# Editing an antibody against a DUF2922 domain-containing protein

The target is a DUF2922 domain-containing protein from Aerococcaceae: MQETLNLELLFKTEEGKTKKVTIKEPKEDVSSEVAQAALAAIVGADIFFNEDGLDPYAQATGARYVRRAVQDIYQVQA

The starting Fv, with heavy (H:) and light (L:) chains each numbered sequentially: VH: QVQLVQSGAEVKKPGASVKVSCKASGYHFLFYFLHWVRQAPGQGLEWMGYILPILKAAKYNEKFRGKATMTSDTSASTAYMELSSLRSDDTAVYYCARQSSPPHSLAYWGQGTTVTVSS VL: DIVMTQSPSTLSASVGDRVTITCKASQDIKDSLAWYQQKPGKAPKLLISDASNPESGVPSRFSGSGSGTEFTLTISSLQPDDFATYFCQQYFRGLYTFGQGTKLEIK

Modelled complex:
């Protein structure tokens, strides 16, 4: 019974591809307002361009918590 | 309430290094740009760069590239700026400041850390 | 790089005067400009964002105007608490530059 919680920030690149930023062990109290502010800051940042000079964070598409639970039925010993 | 509390004054010899800390509280540390600004005695404000903790990425004023290293520790909600190969003209007050989102101005400032470099 | 040039470098004025401080950008920065007040031994305090947007709690006698390459900070009726150094700062496209500052002194 292993459970992880991630916060995912979702973007489209200038090429129209999906880009995801994953935050492990996030604080669980991120409001919609805070998430929108973070997305806007990343989209407005002039930090990263890919090899073609295109912005990988051209458009924000959302933010979400992703909870994943794994229960092993059988595990091979090393 | 947003607070930025910086580490205490430092006295260093030329050639040494110093690491200034800026502990943030009252907001989600990962999600806001944190800037470093210096002010030499009797001089104006000089932008050094910023870091966005969620991307673990910094942008530097070219004047300070190779001199300053900006990092962050998410678990401690703390940003750091390390200055290497200190010279006497690195003597200044060093401020951290949080960017608003939007506008992208600097609404919240630390109290400043005085770094003095003398032989 | 965008260079910000303030004028004047020093301004002497009396309580009650109207004062104007100018900041000129070396290229078009739209309205991406802030004004700060700094008193000796203190961190700067944000007064105006986006050329003309006052911060909460800033007295109404402070106003900002301009766009493109030329910007002004106006204090309509100078008060004793207003004697300080004022800085403009541009934040167009992720690079930040301060003007050299204007020291406002009592006459």
């Amino acid at each position: 019974m292993q459970e992880t919680l991630n916060l995912e920030l979702l973007f489209k690149t200038e090429e129209g591809k999906t880009k995801k930023v994953t935050i492990k062990e996030p604080k669980e109290d991120v409001s919609s307002e805070v998430a929108q502010a973070a997305l806007a800051a990343i989209v407005g940042a002039d930090i990263f361009f890919n090899e073609d000079g295109l912005d990988p964070y051209a458009q924000a598409t959302g933010a979400r918590y992703v909870r994943r639970a794994v229960q092993d039925i059988y595990q091979v010993q090393a | 309430q947003v607070q930025l509390v910086q580490s205490g004054a430092e006295v260093k010899k030329p050639g040494a290094s110093v690491k200034v800390s800026c502990k943030a509280s009252g907001y989600h540390f990962l999600f806001y740009f944190l800037h470093w600004v210096r002010q030499a005695p009797g001089q104006g404000l000089e932008w050094m760069g910023y870091i966005l903790p969620i991307l673990k990425a910094a942008k530097y004023n070219e004047k300070f590239r190779g001199k300053a290293t900006m990092t962050s520790d998410t678990s401690a909600s703390t940003a750091y700026m390390e200055l290497s190969s200190l010279r006497s003209d690195d003597t200044a007050v060093y401020y951290c400041a949080r960017q608003s989102s939007p506008p992208h101005s600097l609404a919240y400032w630390g109290q400043g850390t005085t770094v003095t470099v003398s032989s | 790089d965008i260079v910000m040039t303030q004028s004047p470098s020093t301004l002497s004025a009396s309580v009650g005067d109207r004062v104007t401080i100018t900041c000129k950008a070396s290229q078009d920065i739209k309205d991406s400009l802030a004004w700060y007040q700094q008193k000796p031994g203190k961190a700067p305090k944000l007064l105006i964002s986006d050329a003309s947007n006052p911060e909460s709690g800033v007295p109404s006698r402070f106003s900002g105007s301009g766009s493109g390459t030329e910007f002004t900070l106006t204090i309509s009726s100078l008060q004793p608490d207003d004697f300080a150094t004022y800085f403009c700062q541009q934040y167009f496209r992720g690079l930040y530059t301060f003007g050299q500052g204007t020291k406002l002194e009592i006459k």

All structures and effects on binding here are computed predictions, not measurements.

## Trial 1

Q: The starting design has no reliable docking position, so its contacts are unknown. What does H:H28S/H:L55K do in CDR-H1 and CDR-H2?

A: It ranks lower than the parent, the best design so far, and is dropped. Its placement is also uncertain, so contacts cannot say why.

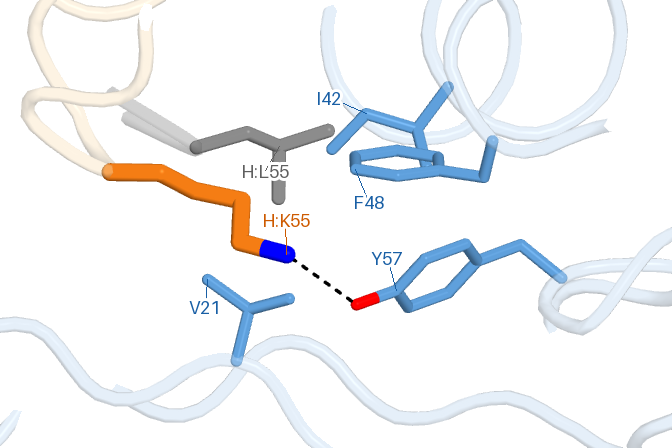
H:L55K, with the old side chain gray, the new one orange, and target Val21, Ile42, Phe48 and Tyr57 blue. These views use one predicted model apiece and draw its polar contacts as dashes; only those that persist from model to model count as bonds in the text.

## Trial 2

Q: What about H:A57V, a bulkier side chain in CDR-H2?

A: The rank hardly moves and the docking stays unresolved. Alanine remains.

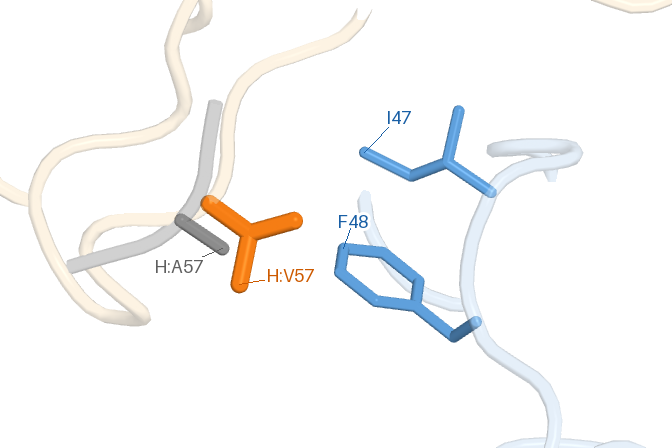
H:A57V beside target Ile47 and Phe48.

## Trial 3

Q: H:F31Q/H:I54V makes a CDR-H1 position polar and trims one in CDR-H2. How does it fare?

A: It ranks lower and is discarded. Lost hydrophobic surface may matter, but no dependable contacts confirm this.

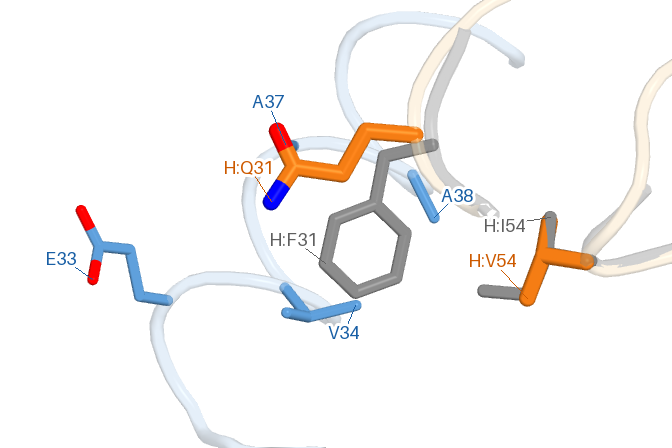
H:F31Q/H:I54V near target Glu33, Val34, Ala37 and Ala38, with the old binder laid onto the new pose.

## Trial 4

Q: Does L:R93K, which keeps the positive charge in CDR-L3, change anything?

A: The variant ranks level with the parent, which stays. Neither docks convincingly.

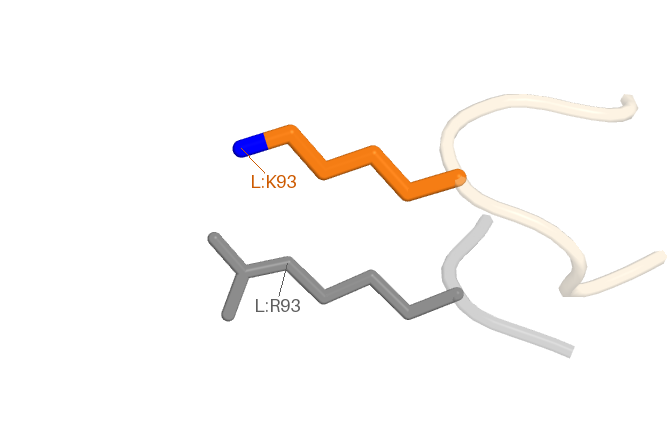
L:R93K, with no target residue close enough to draw.

## Trial 5

Q: H:F33L/H:L55Y removes a ring from CDR-H1 and adds one to CDR-H2. What follows?

A: The result is a near tie, still without a settled pose. Neither edit is kept.

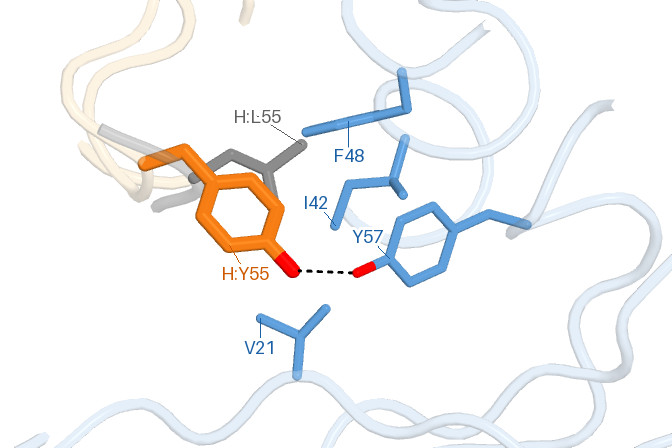
H:L55Y among target Val21, Ile42, Phe48 and Tyr57.

## Trial 6

Q: How does CDR-H2 take a large aromatic side chain through H:I54Y?

A: Tyrosine ranks lower, so isoleucine stays. The ring may be too bulky, though the pose is too uncertain to tell.

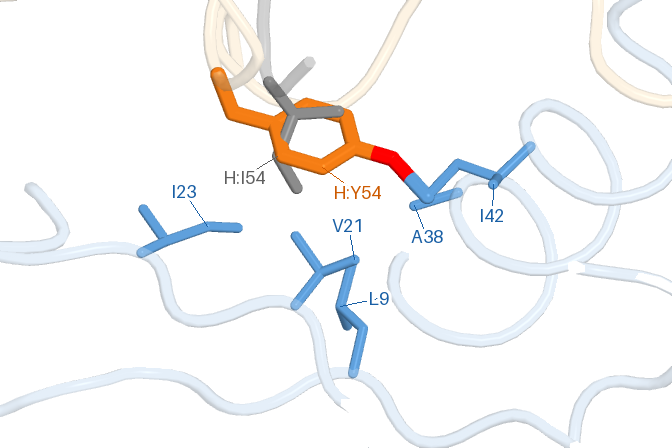
H:I54Y with target Leu9, Val21, Ile23, Ala38 and Ile42.

## Trial 7

Q: H:L52I/L:R93F shifts a side-chain branch in CDR-H2 and swaps a charge for a ring in CDR-L3. Where does it rank?

A: About even with the parent, which is retained. The docking remains unclear.

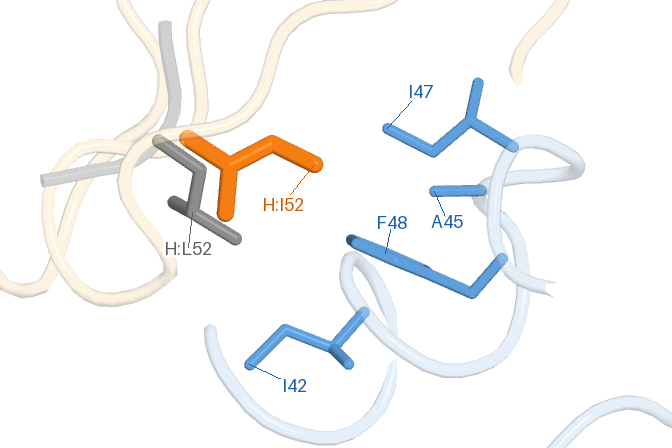
H:L52I near target Ile42, Ala45, Ile47 and Phe48.

## Trial 8

Q: What if that isoleucine comes with a small polar residue in CDR-H1, as H:F33N/H:L52I?

A: The pair ranks higher and becomes the parent, now with a credible pose. H:Asn33 hydrogen-bonds to the backbone of target Ala41, while H:Ile52 grazes target Ile42 and Ala45. An amide may suit this helix better than a bulky ring, but the asparagine is never tested alone, so credit belongs to the pair.

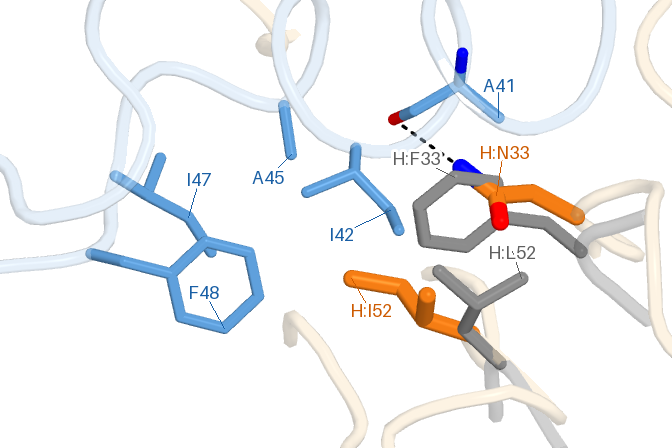
H:F33N/H:L52I with target Ala41, Ile42, Ala45, Ile47 and Phe48.

## Trial 9

Q: H:Phe31 nestles among target Leu7, Ile23, Val30, Val34 and Ala38, while L:Arg93 brushes target Gly44. What does H:F31L/L:R93K do?

A: It ranks far lower, loses its defined pose and is rejected. This trial alone cannot separate the two edits.

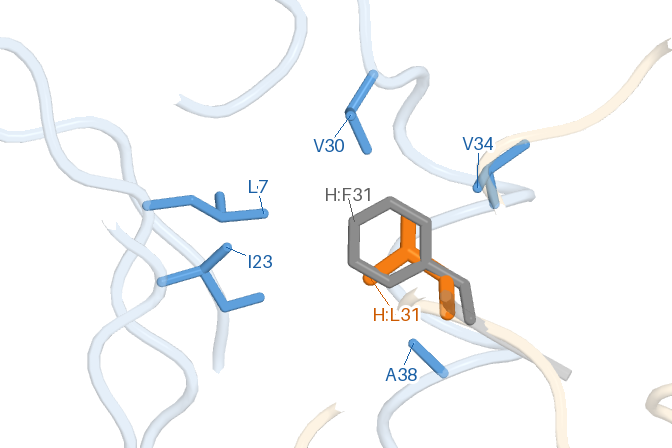
H:F31L among target Leu7, Ile23, Val30, Val34 and Ala38.

## Trial 10

Q: And H:F31L by itself, in that same hydrophobic patch?

A: Again the rank is far lower and the docking uncertain, so phenylalanine stays. Leucine is hydrophobic too, which suggests that the patch needs the ring's size and flat shape.

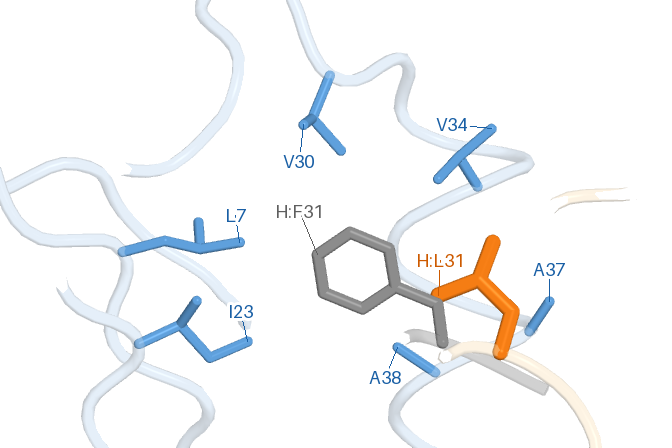
H:F31L with target Leu7, Ile23, Val30, Val34, Ala37 and Ala38.

## Trial 11

Q: What about the other half, L:R93K, beside target Gly44?

A: The rank is essentially unchanged, and arginine remains. Lysine only skims target Gly44, Ala45 and Asp46, consistent with a tolerant position at the rim.

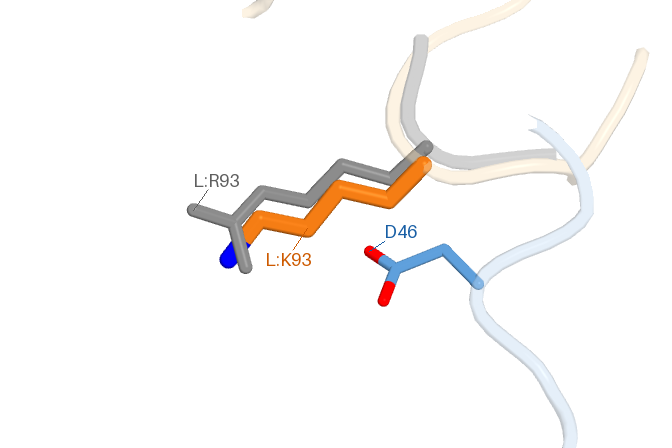
L:R93K near target Asp46.

## Trial 12

Q: H:Tyr50 rests against target Ala45, and L:Gly94 shares a backbone-to-backbone hydrogen bond with target Gly44. How does H:Y50V/L:G94M compare?

A: It ranks alongside the parent and is not adopted. H:Val50 makes no lasting contact, while L:Met94 meets target Ala45 in place of the hydrogen bond. Gains and losses may cancel.

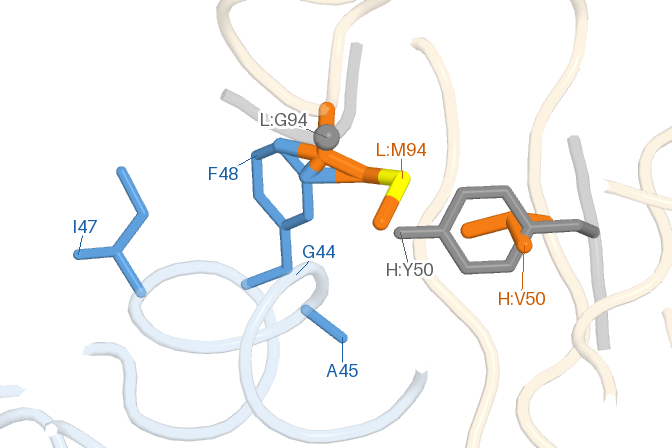
H:Y50V/L:G94M with target Gly44, Ala45, Ile47 and Phe48.

## Trial 13

Q: In CDR-H3, H:Ser101 lies against target Ala37. What comes of H:S101V?

A: The rank holds steady, and serine stays. Valine touches target Ala37 and Ala40, apparently adding little.

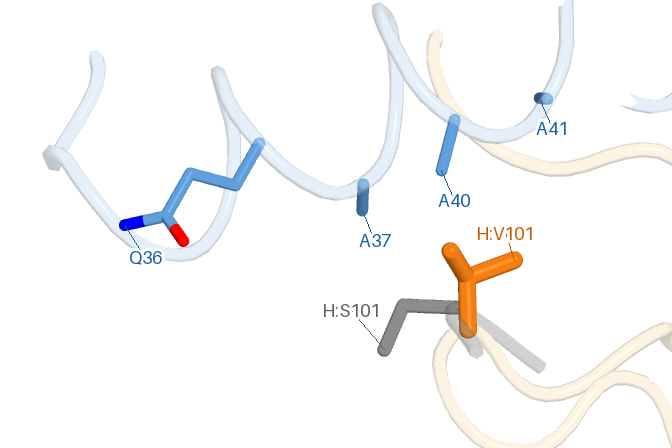
H:S101V beside target Gln36, Ala37, Ala40 and Ala41.

## Trial 14

Q: H:His28 contacts target Glu28 and Val34, and H:His104 in CDR-H3 contacts target Ala40. What happens with H:H28Y/H:H104F?

A: A higher rank makes this the parent. H:Tyr28 hydrogen-bonds to the backbone of target Lys27 and leans on that residue and Val30, both in a loop. H:Phe104 still meets target Ala40, while H:Phe31 trades target Val30 for Ala35. The new bond or a less polar ring against alanine could explain the gain, but neither edit is isolated.

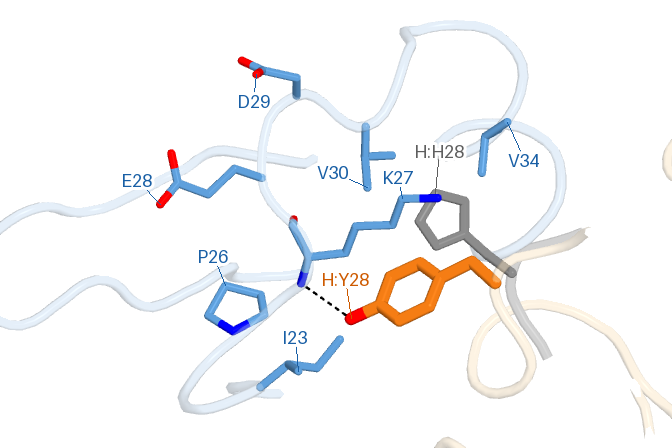
H:H28Y with target Ile23, Pro26 through Val30, and Val34.

## Trial 15

Q: H:Ile54 touches target Leu9 and Ile42, and H:Leu55 sits against target Ile42, Phe48 and Tyr57. How does H:I54A/H:L55K fare?

A: It ranks far lower, can no longer be placed reliably, and is dropped. Alanine probably leaves a gap, and lysine would bring a charge onto a hydrophobic surface. Either or both may be responsible.

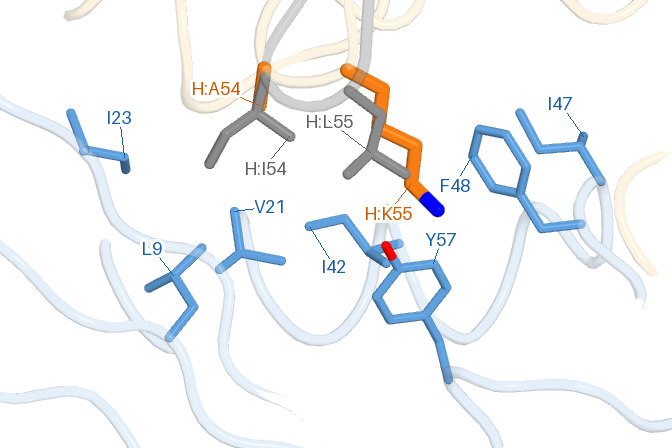
H:I54A/H:L55K laid onto the parent's pose, near target Leu9, Ile42, Phe48 and Tyr57.

## Trial 16

Q: H:Pro102 meets target Ala40, while L:Asp31 in CDR-L1 has no consistent partner. What does H:P102T/L:D31N change?

A: Little in rank, so the parent stands. Neither new residue holds a target contact, and H:Ile54 loses target Leu9, suggesting that the lost contacts are dispensable.

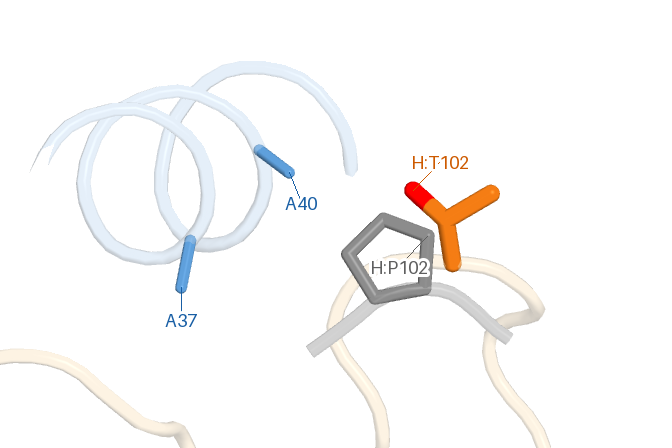
H:P102T beside target Ala37 and Ala40.

## Trial 17

Q: H:Ser101 still rests on target Ala37. What does H:S101L do?

A: Leucine ranks far higher and is kept. It reaches target Glu33 and Val34, about a helical turn away. H:Phe31 gains target Leu9 and Val30, and H:Tyr32 gains target Val34, while H:Tyr50 and H:Pro102 lose target Ala45 and Ala40, respectively. Valine made no clear difference in an earlier parent, so reach probably matters more than hydrophobicity alone.

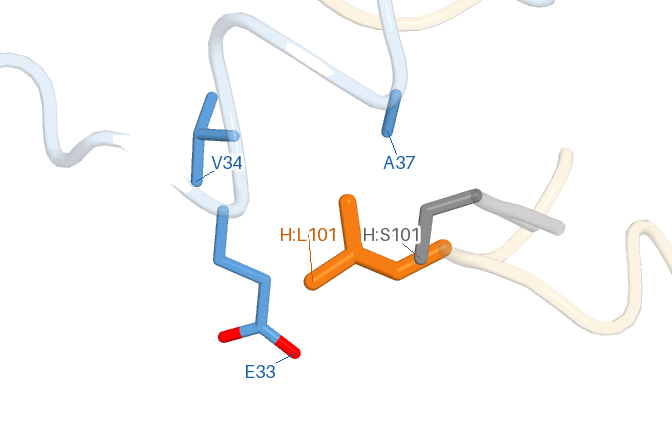
H:S101L with target Glu33, Val34 and Ala37.

## What this target wants

The best design carries H:H28Y/H:F33N/H:L52I/H:S101L/H:H104F: VH: QVQLVQSGAEVKKPGASVKVSCKASGYYFLFYNLHWVRQAPGQGLEWMGYIIPILKAAKYNEKFRGKATMTSDTSASTAYMELSSLRSDDTAVYYCARQSLPPFSLAYWGQGTTVTVSS VL: DIVMTQSPSTLSASVGDRVTITCKASQDIKDSLAWYQQKPGKAPKLLISDASNPESGVPSRFSGSGSGTEFTLTISSLQPDDFATYFCQQYFRGLYTFGQGTKLEIK

It ranks far higher than the start, although its predicted interface is only moderately confident.

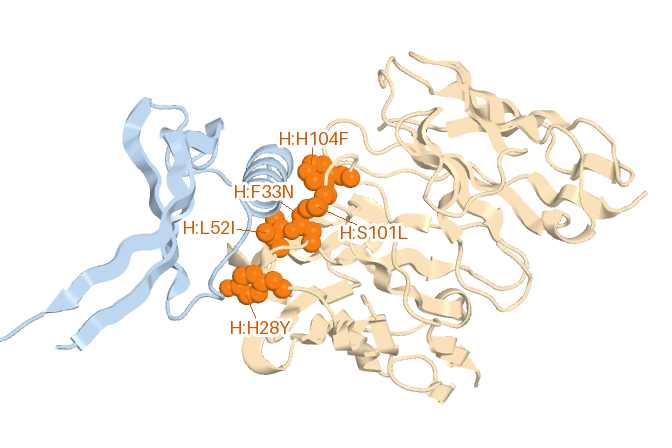
The final complex, with the target pale blue, the binder pale orange, and side chains that differ from the start as orange spheres.

The predictions favor a largely hydrophobic interface carried by the heavy chain. The best-supported anchor is H:Phe31, whose ring lies between target strand residues Leu7, Leu9 and Ile23 and helix residues Val34, Ala35 and Ala38. Nearby, sizable nonpolar side chains are favored at H:Ile54 and H:Leu55, which together cover target Leu9, Val21, Ile42, Phe48 and Tyr57. H:Leu101 supplies the length to reach target Glu33 and Val34.

Polar contacts go to the target's backbone, from H:Tyr28 to Lys27 and from the unedited H:Lys59 to Ala45. H:Tyr28 with H:Phe104, and H:Asn33 with H:Ile52, are favored only as tested pairs, and the asparagine's hydrogen bond is not among the final contacts. No light-chain edit brings a clear gain.

The predictions argue against replacing the ring of H:Phe31, putting tyrosine in place of H:Ile54, or shrinking that residue while giving H:Leu55 a charge.